The nanobody covered a mostly helical surface of a kinesin light chain from leotiomyceta. An exposed tryptophan and several leucines lay there among acidic side chains and arginines, with a short loop along one edge.

Target sequence: MANLASTYRDQGQWKDAEELEVQVMETRKRVLGAEHPSTLTSMANLASTLWDQGRWKEAEELEAKEFEICSKVLGPEHPSTLISMNNVAFSWKRQGRDQDALALMEDCLWLQSRILGQDHPGTMSSLSALNKWRMGNL

Starting binder: EVQLVESGGGLVQPGGSLTLSCAASGFTSSNPIMAWYRQAPGKKRELVAGVLSMDIEEYMDSVKGRFTISRDNAKNSVYLQMNSLRAEDTAVYYCAALENGGGEFEYWGQGTLVTVSS

Modelled complex:
């Protein structure tokens, strides 16, 4: 079911992908629990599909919820939390929430630098994004 | 110019409590990343606790449940409440700040000494 939804997304069939992803997410929530890593992955996939449809507020709400759960259950240093934090920062930037996006990406970069190291590709990617955003906003 | 001034260090018995304060001035951003570091004799400086731009709190494992970091934006101050102090908490404690991201803390205070001894 998740692989079929990914195929629909690759083909631009976002409504079909959304329908399957909602079903997968709700099934995992019921069977595995709302805070299970597989449930959180399903939330992220659904958010990506909503984003591709231009439904940015709905995508952000789902990403923000997923980030909140990751932070609570796994802690701010967990790799999944850092990925989620980065995703939310990009989503906020797209929506024009520039100060919130900057603040969250700064936090993401600081945590990545300490946990992954300054030379890690993810850390360098976050630094690059932050620098680009600062030049465009300042 | 950004300045950080620590206070509140002193001599305390094991199991006691102290509150460290960091008075900050000169920031241009509204909510910089702030942290407490410590350095015991002969040891590397280590992160104790941090409060991030979105008010996410970080703690080193050995202080979780004993120490609490907090921020008072009205007073431009960051605090470290230290409870259940142990001999291994003896160190010089430093306030640090990072205003515009870049990986490394830009500003440091002069430090305040905490001694936990019978």
């Amino acid at each position: 079911m998740a692989n079929l939804a990914s195929t629909y997304r690759d083909q631009g069939q976002w409504k079909d992908a959304e329908e399957l992803e909602v079903q997968v997410m709700e099934t995992r929530k019921r069977v595995l629990g709302a805070e299970h890593p597989s449930t959180l992955t399903s939330m992220a996939n659904l958010a990506s599909t909503l984003w591709d449809q231009g439904r940015w507020k709905e995508a952000e709400e789902l990403e923000a919820k997923e980030f909140e759960i990751c932070s609570k259950v796994l802690g701010p240093e967990h790799p999944s939390t850092l990925i989620s934090m980065n995703n939310v920062a990009f989503s906020w930037k797209r929506q024009g929430r520039d100060q919130d996006a900057l603040a969250l990406m700064e936090d993401c970069l600081w945590l990545q630098s300490r946990i992954l190291g300054q030379d890690h590709p993810g850390t360098m990617s976050s630094l690059s994004a932050l620098n680009k955003w600062r030049m465009g906003n300042l | 110019e950004v300045q950080l001034v620590e206070s509140g260090g002193g001599l305390v018995q094991p199991g006691g409590s102290l509150t460290l304060s960091c008075a900050a001035s000169g920031f241009t951003s509204s909510n910089p990343i702030m942290a407490w570091y410590r350095q015991a004799p002969g040891k590397k400086r280590e992160l104790v606790a941090g409060v991030l731009s979105m008010d996410i709190e970080e703690y080193m494992d050995s202080v979780k449940g004993r120490f609490t970091i907090s921020r008072d934006n009205a007073k431009n101050s960051v605090y470290l409440q230290m409870n259940s102090l142990r001999a291994e908490d003896t160190a010089v404690y430093y306030c640090a700040a990072l205003e515009n991201g870049g990986g490394e803390f830009e500003y440091w205070g002069q430090g305040t000494l905490v001694t936990v001894s019978s």

In the starting complex, binder I33, L47, L52, L98 and F105 gathered around target W110, while the CDR2 backbone hydrogen-bonded to target D107. All structures and binding outcomes here were computed, not measured. Each variant was compared with its parent, the best design up to that point.

## Variant 1

I33L+I56V+L98I+F105Y yielded a looser predicted binder. In the parent, binder I56 rested on target P76, and the other three residues lay against target W110. These conservative mutations may have disturbed a close fit, but the variant could not be placed reliably enough to tell.

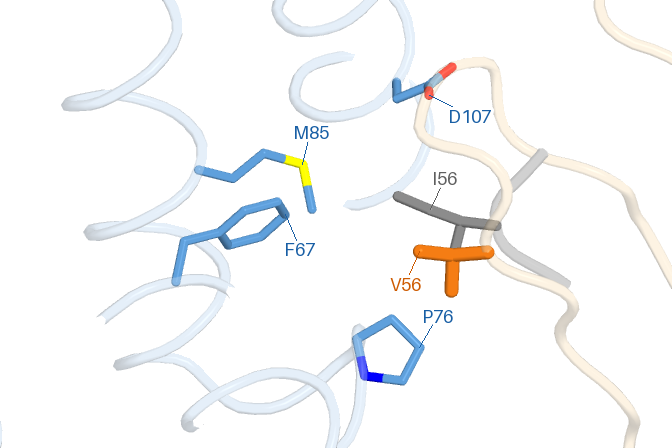
I56V overlaid on the parent's pose near target F67, P76 and M85, with the old side chain gray, the new one orange and target residues blue. Each close-up shows one of several predicted models, with close polar atoms joined by dashes; a bond that most other predictions lack is treated as absent in the text.

## Variant 2

S53A+M54L+G102L rendered the binder less potent in prediction, with no dependable pose. Alanine removed the hydroxyl that had bonded to target D107, and branched leucine may have fitted less well than methionine against target W92, A103 and L104.

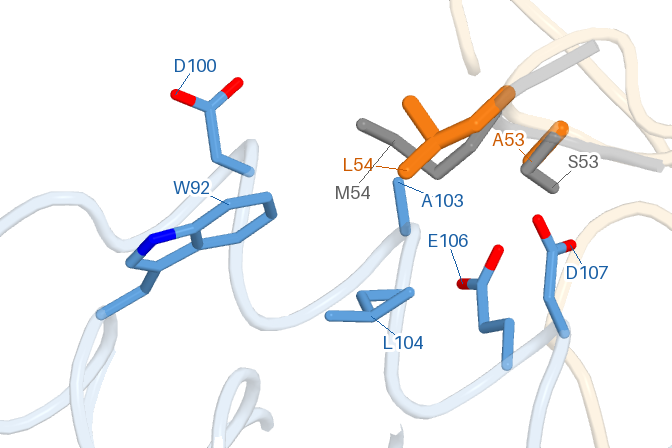
M54L and S53A beside target W92, A103, L104 and D107.

## Variant 3

Once S53R+E58T was in the sequence, predicted affinity was far higher, and this became the parent. Binder R53 kept the backbone hydrogen bond to target D107 and added a salt bridge to target E106. Binder E58 had paired with target R114 but sat near the like-charged target E77. Threonine gave up that bridge, hydrogen-bonded to the glutamate and touched target W110. Binder I56 also reached target M85. Both mutations plausibly suited the local acidity, though their contributions were not separated.

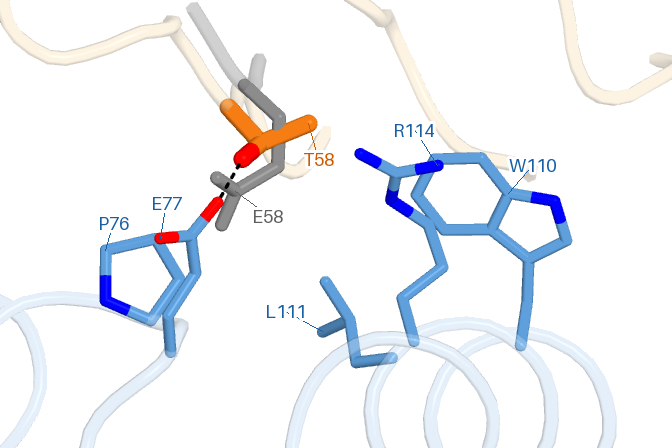
E58T among target E77, W110 and R114.

## Variant 4

The computed affinity of Y59I+E99L+G101P+F105T came out about even with the parent, which was retained. The first three positions had only grazed the target. Binder F105 had leaned on target W110, and threonine did not, suggesting that contact was dispensable here.

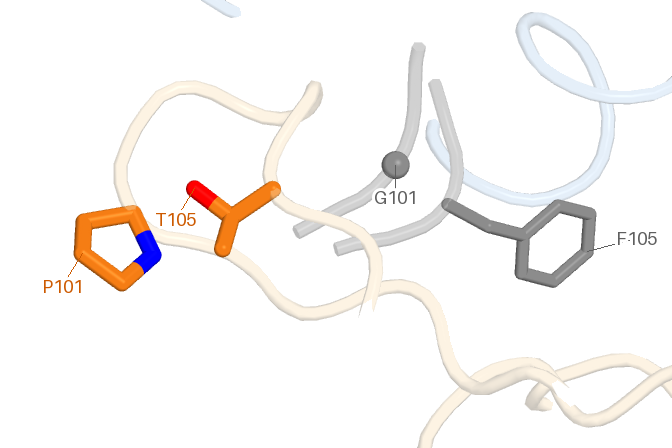
G101P and F105T, with the parent overlaid on the variant's pose and no target residue close enough to draw.

## Variant 5

T58W+N100R gave a looser binder in the model. Binder W58 still hydrogen-bonded to target E77 but lay against target R114 instead of W110. Binder R100 brought positive charge near target R134, and repulsion may have outweighed a new backbone bond from binder G101 to target E106.

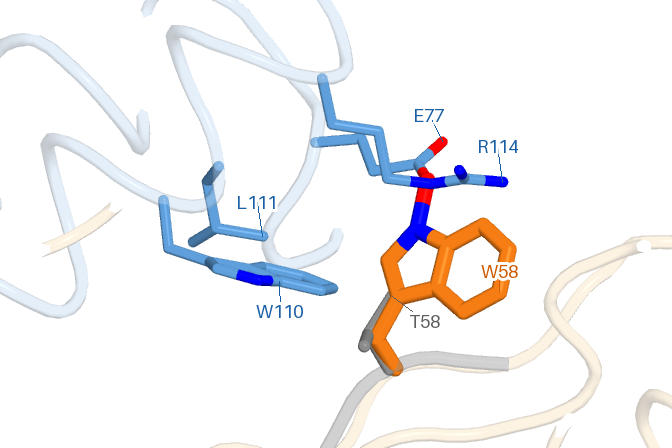
T58W beside target E77, W110 and R114.

## Variant 6

L52V+N100I made predicted binding far less potent and left the pose uncertain. Binder L52 had nestled against target D107, W110 and L111, whereas binder N100 only brushed target R134. Shortening the central leucine seemed the likelier cause.

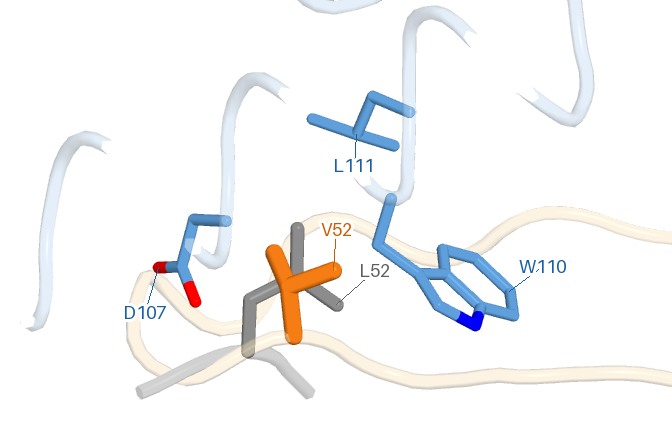
L52V with target D107, W110 and L111.

## Variant 7

With L52H+R53Y+Y59K in place, expected affinity was far lower. No reliable complex emerged, but histidine put a polar ring at a largely hydrophobic contact, and tyrosine could not preserve the salt bridge to target E106.

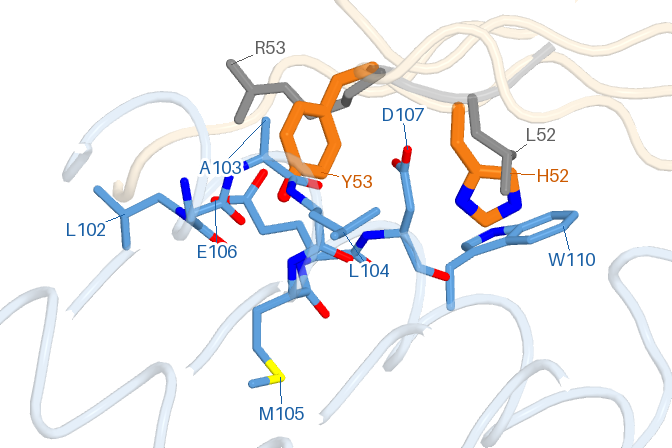
L52H and R53Y overlaid on the parent's pose near target A103, E106, D107 and W110.

## Variant 8

L52Y+M54G+F105P came out far behind in predicted affinity, without a trustworthy pose. Glycine deleted the side chain that had covered target W92, A103 and L104. Tyrosine may also have crowded target W110, and proline may have bent CDR3.

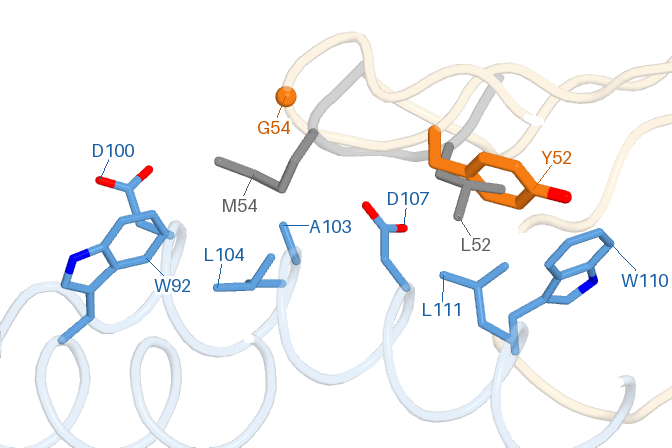
L52Y and M54G overlaid on the parent's pose near target W92, L104, D107 and W110.

## Variant 9

E57I+L98V+G101M yielded a tighter predicted binder and was carried forward. Binder positions 57 and 98 still only skimmed target P76 and W110, respectively, and binder M101 lightly touched target L109 and R134. These contacts did not explain the gain.

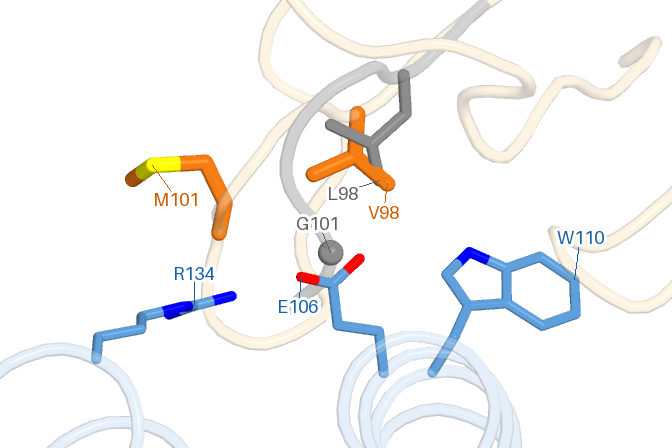
G101M and L98V near target E106, W110 and R134.

## Variant 10

L52K+N100E+M101E left the binder far less potent in the calculation, and its placement was unresolved. Both glutamates replaced peripheral residues. Lysine put a charge where leucine had met target W110 and L111, probably a costly exchange even with target D107 nearby.

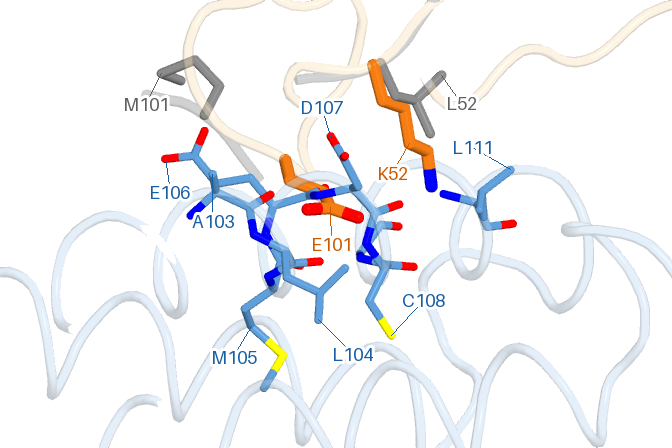
L52K and M101E overlaid on the parent's pose near target E106, D107, L109 and L111.

## Variant 11

Once M54D+I56M+E104L was introduced, modelled affinity fell steeply, and no convincing pose remained. Binder I56 had touched target P76 and M85, while binder E104 had no lasting contact. Aspartate at binder position 54 was the chief suspect, bringing negative charge to a hydrophobic patch beside target D107.

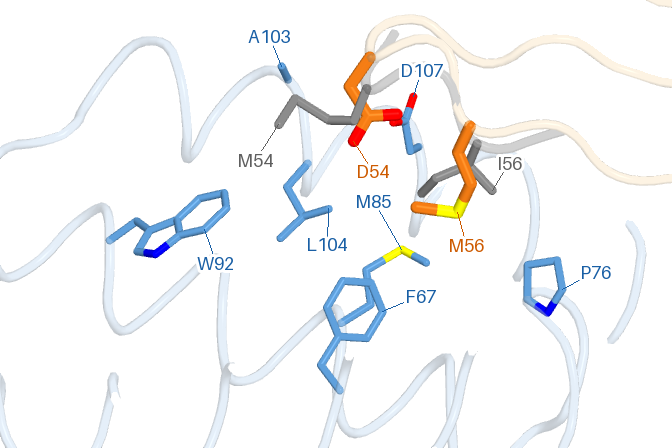
M54D and I56M with target P76, M85, W92, L104 and D107.

## Variant 12

The predicted affinity of I33H+I57V+M101D+F105M came out far behind. Binder H33 still lay on target W110, but binder R53 lost its packing against target D107. Binder positions 57 and 105 stayed peripheral. Histidine's polarity, or binder D101 approaching target E106, may have contributed.

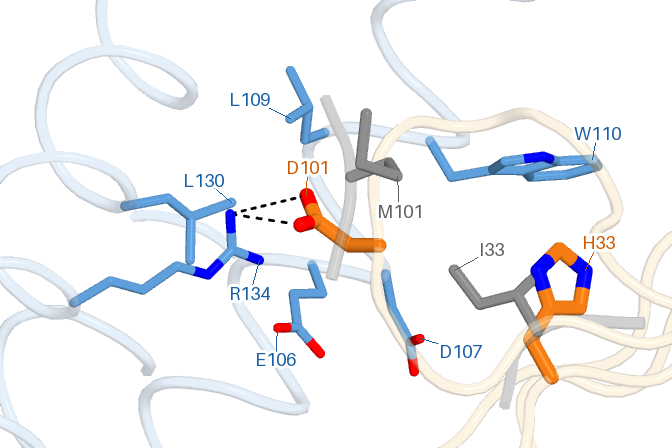
M101D and I33H near target E106, D107, W110 and R134.

## Variant 13

T58S+G102Y+G103V produced a far looser computed binder. Binder S58 hydrogen-bonded to target E77 and R114 but lost threonine's packing against target E77 and W110. Binder Y102 found no stable partner and V103 merely grazed target Q118, so CDR3 may have sacrificed glycine flexibility for little return.

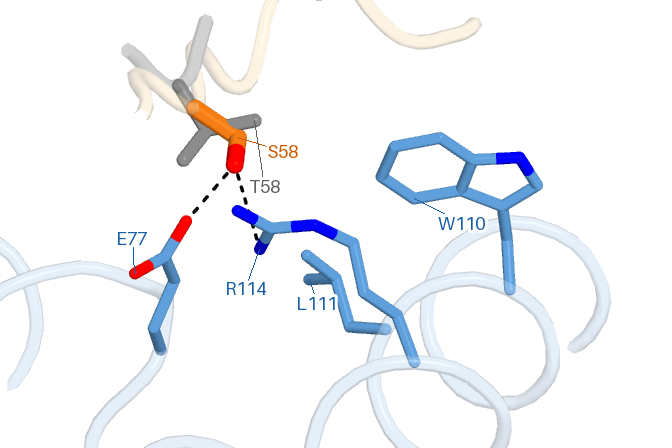
T58S among target E77, W110 and R114.

## Variant 14

I57L+M101G+G103I+F105M rendered the binder more potent in prediction and became the parent. Binder positions 103 and 105 had lacked steady contacts. Now the isoleucine lay across target L109, S113 and Q118, and the methionine met target W110. The restored binder G101 made a backbone hydrogen bond to target E106, while binder L57 stayed marginal. The CDR3 mutations may have cooperated, since the same methionine had found no partner in variant 12.

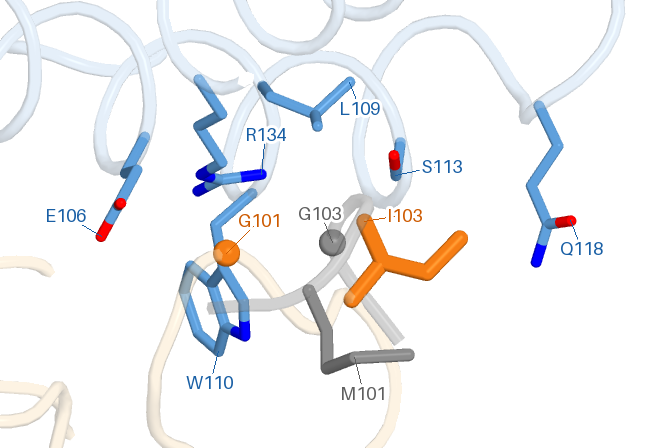
M101G and G103I with target E106, L109, S113 and Q118.

## Variant 15

With L52F+R53Y in the sequence, predicted affinity was lower. Binder F52 kept leucine's partners. Binder Y53 lost the salt bridge to target E106, hydrogen-bonded to target D100 and moved onto target W92 and L104. It apparently displaced binder M54, which lost target A103, L104 and its backbone bond to D107. New contacts elsewhere, including binder I56 with target F67, did not compensate.

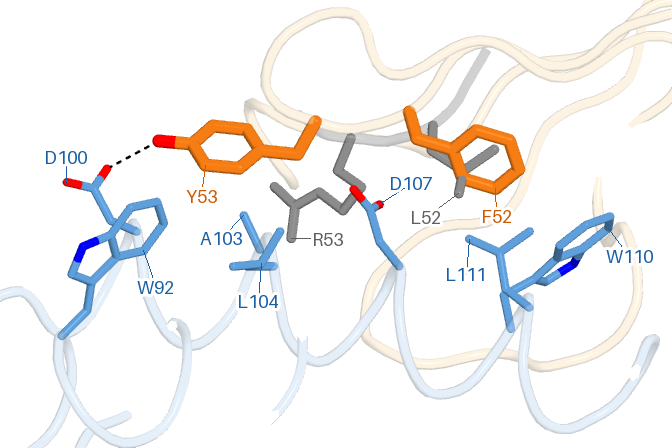
R53Y and L52F with target W92, D100, L104, D107 and W110.

## Variant 16

R53Y+Y59A+N100D finished far behind the parent in computed affinity. Tyrosine kept arginine's packing and backbone bond this time, but not its salt bridge to target E106. Binder D100 lost asparagine's backbone bond to target R134 despite the complementary charge, and binder position 59 remained marginal. Either lost interaction could have mattered.

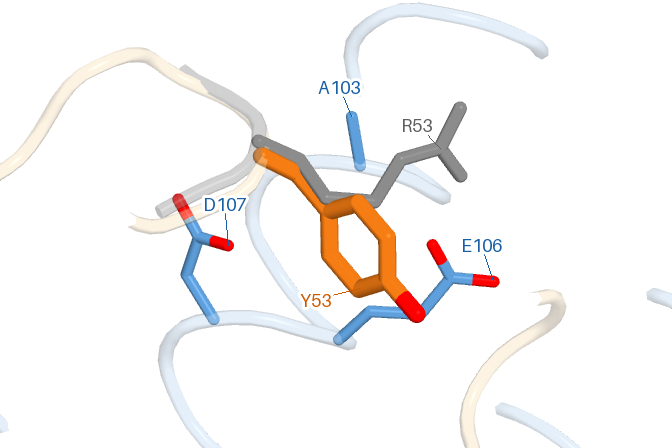
R53Y beside target A103, E106 and D107.

## Variant 17

Y59F+G101E+M105Y yielded a looser predicted binder. Binder positions 101 and 105 let go of target E106 and W110, respectively, and binder I103 lost its whole patch. Binder F59 gained a backbone bond to target E77, and binder N100 engaged target R134 more closely, but the partial release of CDR3 appeared to outweigh both.

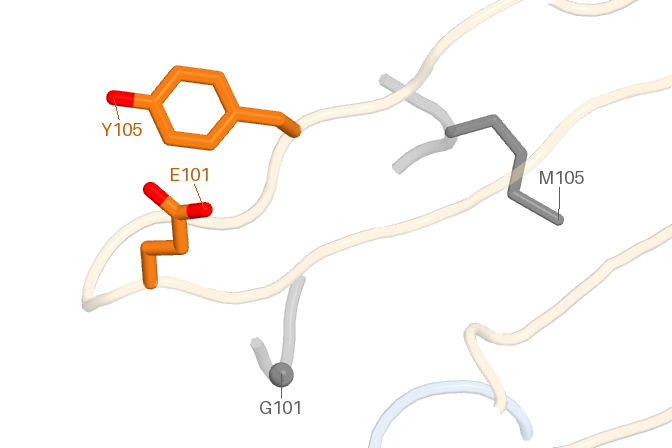
G101E and M105Y, with the parent overlaid on the variant's pose and no target residue close enough to draw.

## The preferred design

Variant 14 was the best overall, with predicted binding far stronger than the start. It differed from the start by S53R+E57L+E58T+L98V+G103I+F105M, and its interface was modelled with confidence.

Final binder: EVQLVESGGGLVQPGGSLTLSCAASGFTSSNPIMAWYRQAPGKKRELVAGVLRMDILTYMDSVKGRFTISRDNAKNSVYLQMNSLRAEDTAVYYCAAVENGGIEMEYWGQGTLVTVSS

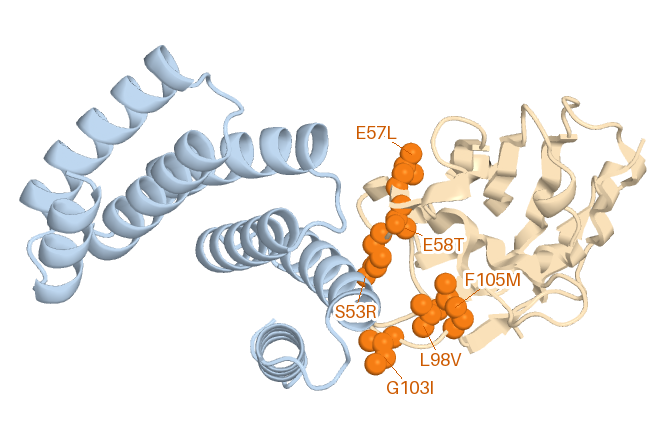
The final complex, with the target pale blue, the binder pale orange and side chains that differ from the start as orange spheres.

The predictions favored hydrophobic side chains around target W110, supplied by binder I33, L47, L52 and M105. In CDR2 they favored a positive R53 for target E106, a flexible nonpolar M54 for target W92, A103 and L104, and backbone bonds from both to target D107. Binder I56 covered target P76 and M85, and neutral T58 suited target E77. In CDR3, the favored arrangement had backbone bonds from N100 and G101 to target R134 and E106, respectively, with aliphatic binder I103 reaching target L109, S113 and Q118.

Because mutations came in groups, the cautions remained inferences. Every variant that replaced binder L52, R53, M54 or T58 fared worse in prediction, as did those with a charged residue at binder position 100 or 101 or a bulky one in place of binder G102.